# Mutations in an antibody Fv modelled against a DUF6970 domain protein

The starting design is an antibody Fv that sits mainly on loops of a DUF6970 domain-containing protein from the SAR202 cluster. All structures are predicted, and every binding outcome is computed from them rather than measured.

Target: MAKWVADLEAGKVEFPPQSITKYQYQGQTVYHVVKQCCDQFSDLLDAEGNLIGHPDGGITGRGDGETQFSPSNLKGEEIWQGR

Starting design: VH: QVQLVQSGAEVKKPGSSVKVSCKASGGTDKYVPISWVRQAPGQGLEWMGWINPYRGKTNYAQKFQGRVIITADESSNTAYMELNSLKSEDTAVYYCAKELSGTFLESGEIKYDLETIWGQGTMVTVSS VL: DIVLTQTPLSLPVSLGDQASISCRSSQSLLHSDGNTYLHWYLQKPGQSPKLLIYKVSNRASGVPDRFSGSGSGTDFTLKISRVEAEDLGVYFCSQYSEDLRETFGAGTKLELK

The two are predicted to dock like this:
Amino acid sequence: MAKWVADLEAGKVEFPPQSITKYQYQGQTVYHVVKQCCDQFSDLLDAEGNLIGHPDGGITGRGDGETQFSPSNLKGEEIWQGR
Amino acid sequence: QVQLVQSGAEVKKPGSSVKVSCKASGGTDKYVPISWVRQAPGQGLEWMGWINPYRGKTNYAQKFQGRVIITADESSNTAYMELNSLKSEDTAVYYCAKELSGTFLESGEIKYDLETIWGQGTMVTVSS
Amino acid sequence: DIVLTQTPLSLPVSLGDQASISCRSSQSLLHSDGNTYLHWYLQKPGQSPKLLIYKVSNRASGVPDRFSGSGSGTDFTLKISRVEAEDLGVYFCSQYSEDLRETFGAGTKLELK
Repeated sequence: MAKWVADLEAGKVEFPPQSITKYQYQGQTVYHVVKQCCDQFSDLLDAEGNLIGHPDGGITGRGDGETQFSPSNLKGEEIWQGR
Repeated sequence: QVQLVQSGAEVKKPGSSVKVSCKASGGTDKYVPISWVRQAPGQGLEWMGWINPYRGKTNYAQKFQGRVIITADESSNTAYMELNSLKSEDTAVYYCAKELSGTFLESGEIKYDLETIWGQGTMVTVSS
Repeated sequence: DIVLTQTPLSLPVSLGDQASISCRSSQSLLHSDGNTYLHWYLQKPGQSPKLLIYKVSNRASGVPDRFSGSGSGTDFTLKISRVEAEDLGVYFCSQYSEDLRETFGAGTKLELK
């Protein structure tokens, strides 16, 4: 995570996300990644940056159809905000 | 780059079952659902159901509830559709499909365009 | 299940014509999240279907801008501003319900006169 955010801040990433928000979710640190355009899947990442599911986005709007993540009920920390 | 490759054509008798496989290759996102859609000769598309291949949740069309079983083997990146109690009206080409969507990975490789990919189709013929 | 009714079922055209295909749903497709998950697919002869338009009006990857989608509620339209030979085939509308069940329209065959 830290290297990726550093690369984003340095302008080294060609296709940056729209946002990365850190949460404490069910006793674990997770990151919610929203893409810049085109109704792509969002990504939910664990503390190590591993993909654990797609809670929203995609052709159905419900991501992978199974990952539950309701950020409106959680206090989030903005790690990255794109333009 | 990502491909869905389905098992070969089958000829079945009424009352039997068929199990069609769909192997995903070239991709690493195991959370993306696999959908099953069929098309009878000269007819339109009919959704059968989907599975989240990593977590195993399924959703079936009401018409197929009780006759269709969709499963996945995460370790082989393969999904399966089994249709039981076959009838002549089950003669169709069976497709698997998945959404191809960008994932922001630490590698920095990402695809922003939304698209779906479909397997080549598997003809299942039910005849006596 | 939500029924999608397409009209016409067959649409003969000349190359360069404008084409318009209708999809009407048996109930509103507006979801509680404010979005509408009505999609269009093209199936060319001998090929698997391909996504053309998603969420009413958004073009999928690689889809030329001569394709446009519009509509809301129960009434939706796909338009092709100038038909090309590569556009011939069968067009299907589809929708995803809030419980993630998909249905398809019966299809509209776009073919040469």

HC and LC mark the binder's heavy and light chains, and residues without a prefix belong to the target. Numbering is sequential along each chain.

The first two HC loops cover L51 to H54 and D64 to T67. The long CDR-H3 loop runs past Q40 and F41 to reach W4 and F15. The LC meets D39 and the stretch from I59 to R62. Each variant is built on, and compared with, the incumbent, meaning the best design so far.

(1) HC V32L/S101Y is predicted to bind more weakly than the starting design. Both larger residues keep contact with F41 and reach H54. HC Y101 trades the serine's hydrogen bonds to Q40 and the F41 backbone for bonds to K35 and D43, while HC Y31 loses I52, G53 and D64. Added bulk near F41 may displace CDR-H1.

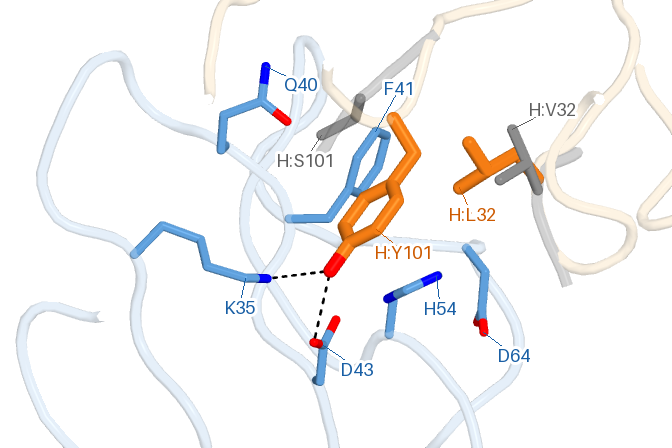
HC V32L/S101Y near K35, Q40, F41, D43 and H54, with old side chains gray, new ones orange and target residues blue. Dashes in these pictures mark polar contacts in a single prediction; the text goes by what most predictions agree on, which may be fewer bonds.

(2) With HC Y54K/D113L, predicted binding is about the same, and the starting design stays. HC position 54, in CDR-H2, has no stable target contact with either side chain. In CDR-H3, the backbone hydrogen bond from HC D113 to Q40 disappears, along with a few contacts elsewhere. New contacts from HC T103 and HC L105 to F15 may compensate.

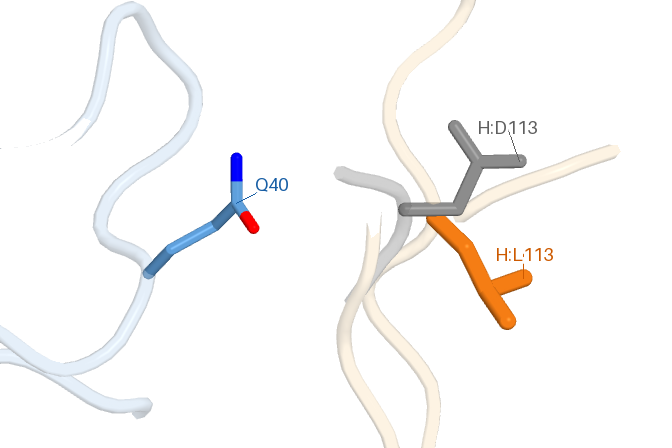
HC D113L beside Q40.

(3) HC E109Y/Y112L is predicted to bind more tightly and becomes the incumbent. Where HC E109 has no regular partner, the tyrosine lies against V33 and K35 and hydrogen-bonds to D43. HC L112 retains the backbone bond to Q40 but gives up the old tyrosine's bonds to the F15 and P16 backbone, and HC K111 now meets F15. An uncharged ring with a hydroxyl plausibly suits this partly nonpolar, partly acidic patch, although the effects of these CDR-H3 mutations cannot be separated.

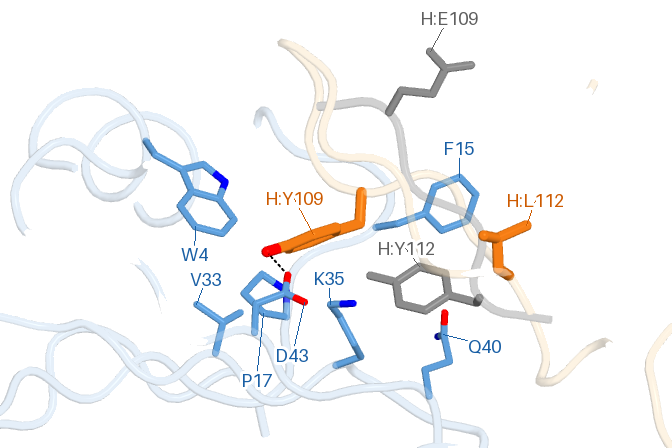
HC E109Y/Y112L with F15, V33, K35, Q40 and D43.

(4) Weaker binding is predicted for HC S101G/F104L. Glycine keeps only a trace of the serine's contact with F41, and leucine does not hold W4 as the phenylalanine does. Both mutations shrink CDR-H3 side chains that face aromatic residues, so lost packing is a likely cause.

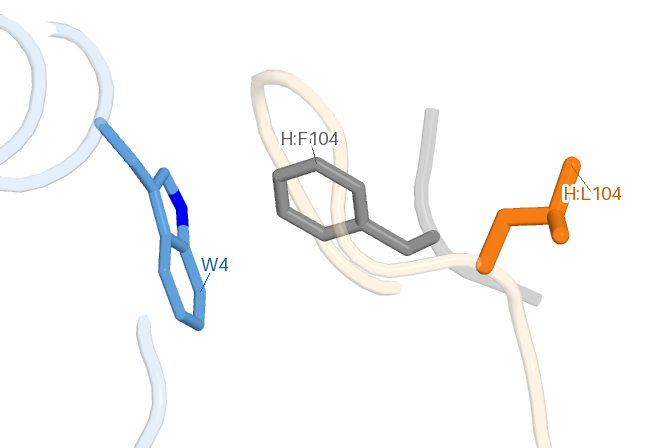
HC F104L and W4.

(5) HC Y31F with LC Y96V leaves predicted binding essentially unchanged and is not carried forward. The phenylalanine still rests on L51, I52 and G53, but lacks the hydroxyl that bonds to the L51 backbone. In CDR-L3, valine keeps T60 and loses I59. The salt bridge from LC D33 to R62 also goes, suggesting some tolerance in these parts of the interface.

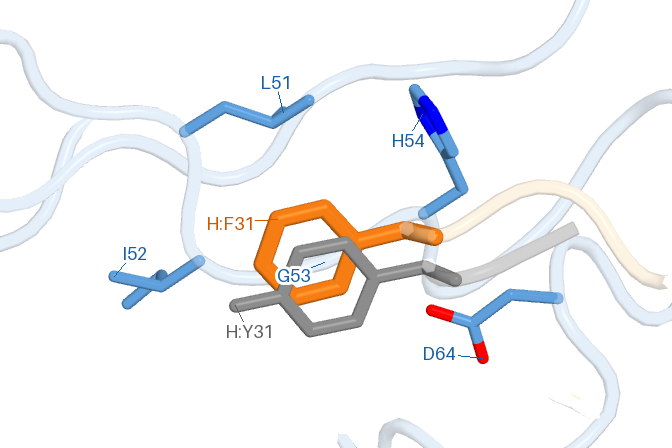
HC Y31F beside L51, I52 and G53.

(6) HC Y31F/E99L is predicted to bind far more weakly. HC F31 behaves as in the previous variant, which points to the other mutation. At the base of CDR-H3, HC E99 fits against F41, G58 and I59 and hydrogen-bonds to the I59 backbone. Leucine's side chain cannot make that bond and only grazes I59 and T60. The bonds from HC R55 to I52 and HC L112 to Q40 also disappear, consistent with the loss of an anchor.

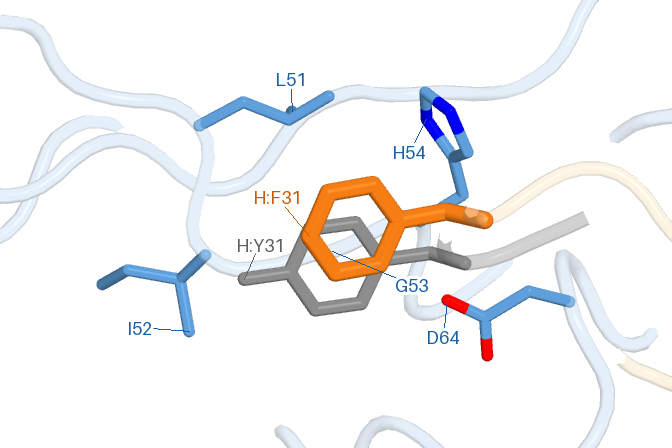
HC Y31F with L51 to H54 and D64.

(7) The variant HC Y109S/L114N is expected to bind more weakly. Serine leaves the tyrosine's site at V33, K35 and D43 and bonds to the E14 and F15 backbone. Polar HC N114 touches C38, whereas leucine covers D39, G58 and I59. HC I110 gains contacts, but these apparently do not repay the losses, which include the bond from HC L112 to Q40.

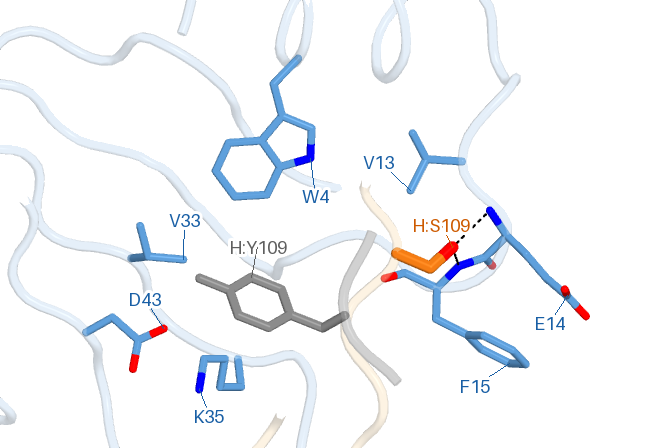
HC Y109S among E14, F15, V33, K35 and D43.

(8) HC D29G/L114G also weakens predicted binding. In CDR-H1, HC D29 hydrogen-bonds to H54, while HC L114 lies across D39, G58 and I59. Neither glycine maintains a target contact, and HC Y31 slips off I52 and G53. Missing side chains and greater loop flexibility could both contribute.

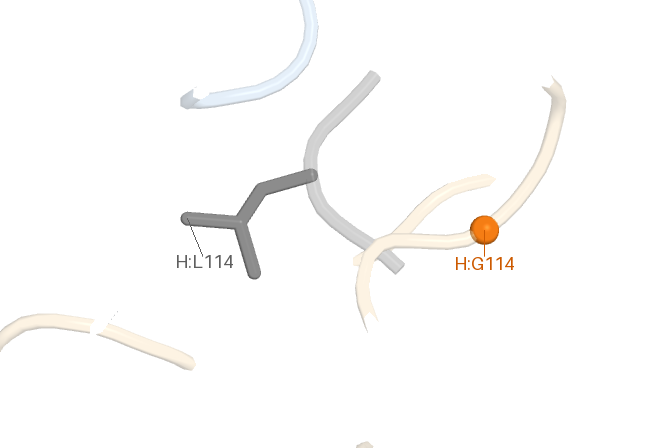
HC L114G, with the old binder laid onto the new pose and no target residue near enough to draw.

(9) For HC K57I with LC Y96K, the prediction is much weaker binding. In the incumbent, HC K57 of CDR-H2 forms hydrogen bonds with G65 and E66, and LC Y96 rests on I59 and T60. The variant cannot be placed reliably, so its contacts offer no explanation. Removing a positive charge beside E66 and adding one beside nonpolar I59 are both plausible liabilities.

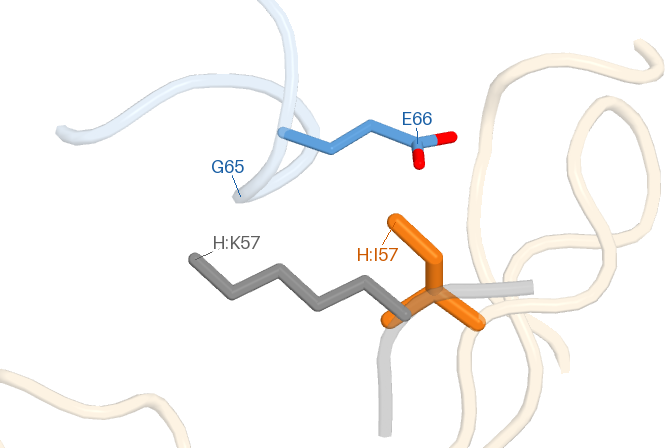
HC K57I with G65 and E66.

(10) HC E99R with LC K55D is predicted to bind far more weakly. Both mutations reverse a charge. One replaces the glutamate bonded to the I59 backbone, and the other turns the CDR-L2 salt-bridge partner of D39 into an acid. Crowding and repulsion are reasonable suspects, but the modelled arrangement is too uncertain to confirm either.

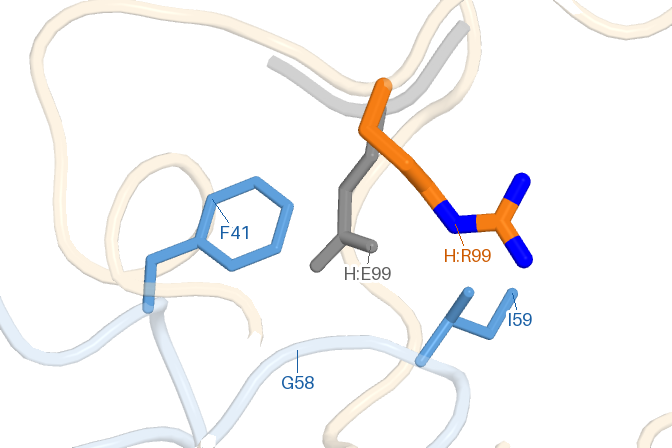
HC E99R near F41, G58 and I59, with the variant laid onto the earlier design's pose.

(11) Predicted binding holds about level with HC R55G/L112I, and the incumbent remains. Glycine gives up the arginine's hydrogen bonds to T67 and the I52 backbone and scarcely reaches E66. Isoleucine only brushes C38 and Q40, without the backbone bond. These interactions appear dispensable here, though the contacts do not show why.

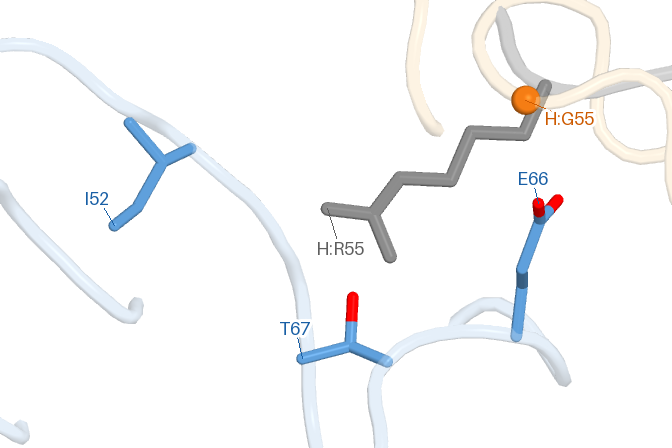
HC R55G near I52, E66 and T67.

(12) HC S107L with LC H31F makes no clear difference to predicted binding and is not retained. HC S107 is marginal to V13 and E14, and leucine finds no lasting partner. In CDR-L1, phenylalanine lies against R62 in place of the histidine's hydrogen bond, and LC E98 loses its salt bridge to that arginine. R62 seems to accept either kind of neighbor.

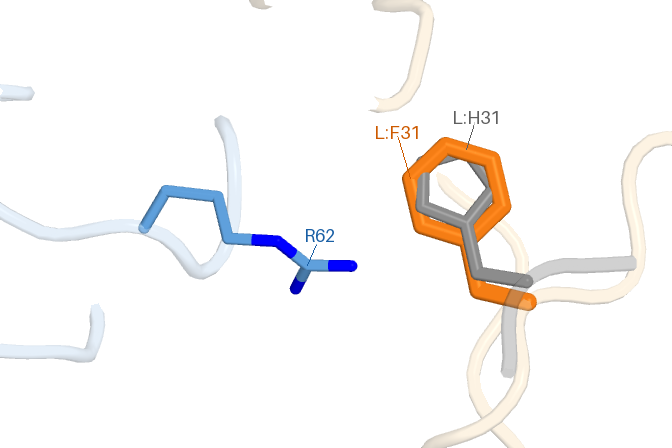
LC H31F beside R62.

(13) HC F104M/T116W is predicted to bind more weakly. Methionine keeps W4 and adds P17 and a backbone hydrogen bond to D43, while tryptophan, at the end of CDR-H3, makes fuller contact with I59. HC L114 loses D39. With so much apparently gained, the contacts do not readily explain the result.

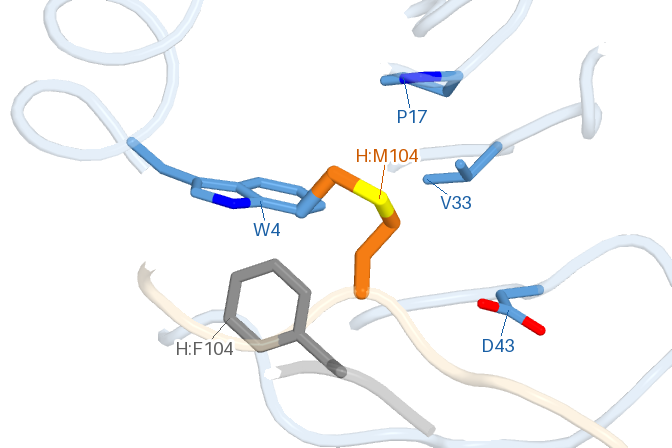
HC F104M with W4, P17, V33 and D43.

(14) Tighter binding is predicted for HC G102Q/G108L, which becomes the incumbent. HC Q102, like the glycine before it, only skims K35. HC L108 settles against V13 and forms backbone-to-backbone hydrogen bonds with E14 and F15. Nearby, HC F104 gains I20, HC S107 gains K35 and HC Y109 gains V13. The leucine makes the more visible change, but replacing either glycine could steady CDR-H3, and neither mutation is tested alone.

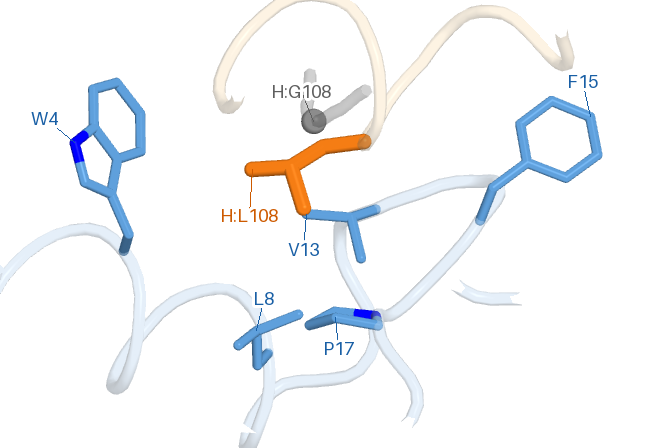
HC G108L among W4, L8, V13, F15 and P17.

(15) HC D113N with LC Y54D is predicted to bind more weakly. The asparagine loses only faint contacts with C38 and Q40. In the framework, LC Y54 leans on D39, and its replacement puts a negative charge next to that acid. Repulsion is a likely contributor, and HC L112 also loses its bond to Q40.

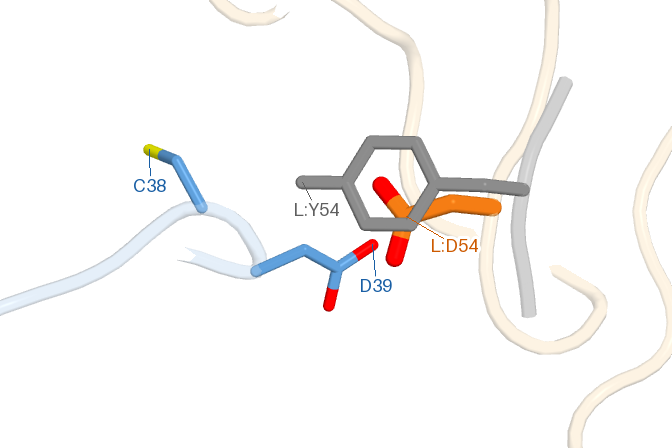
LC Y54D beside C38 and D39.

The best design overall is variant 14, which carries HC G102Q/G108L/E109Y/Y112L. It is predicted to bind far more tightly than the starting design, and its interface is modelled with confidence.

Final design: VH: QVQLVQSGAEVKKPGSSVKVSCKASGGTDKYVPISWVRQAPGQGLEWMGWINPYRGKTNYAQKFQGRVIITADESSNTAYMELNSLKSEDTAVYYCAKELSQTFLESLYIKLDLETIWGQGTMVTVSS VL: DIVLTQTPLSLPVSLGDQASISCRSSQSLLHSDGNTYLHWYLQKPGQSPKLLIYKVSNRASGVPDRFSGSGSGTDFTLKISRVEAEDLGVYFCSQYSEDLRETFGAGTKLELK

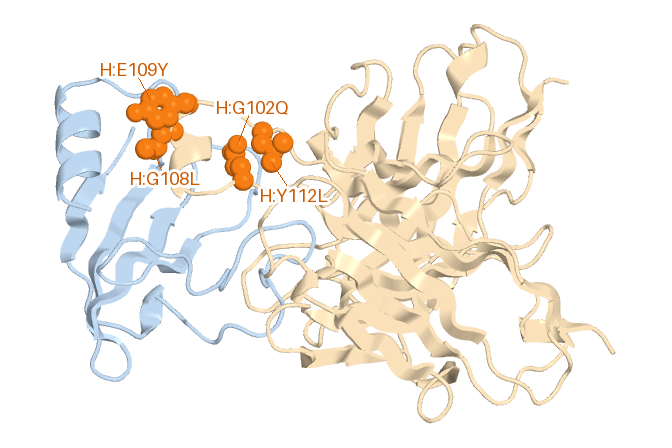
The final complex, with the target pale blue, the binder pale orange and side chains that differ from the start as orange spheres.

The predictions favor a binder that holds the central site around D39, F41 and I59, although paired mutations make each positional preference an inference. That site appears to want a hydrogen-bonding glutamate at HC 99, leucine at HC 114 and a small serine at HC 101, with LC K55 and LC Y54 offering D39 a positive charge and a neutral ring. On the flank, polar HC D29 and HC K57 engage H54 and E66, and an aromatic residue at HC 31 covers L51 to G53.

The predicted gains come from CDR-H3. The favored loop sets HC F104 against nonpolar W4, I20, V33 and L45, places HC L108 and HC Y109 on V13, and pairs its backbone with E14 and F15. HC Q102 and HC L112 accompany these gains, while HC positions 54, 55 and 107 appear tolerant. The predictions disfavor acids beside D39, leucine or arginine at HC 99, extra bulk near F41, and trimming the side chains at HC 104, 109 and 114.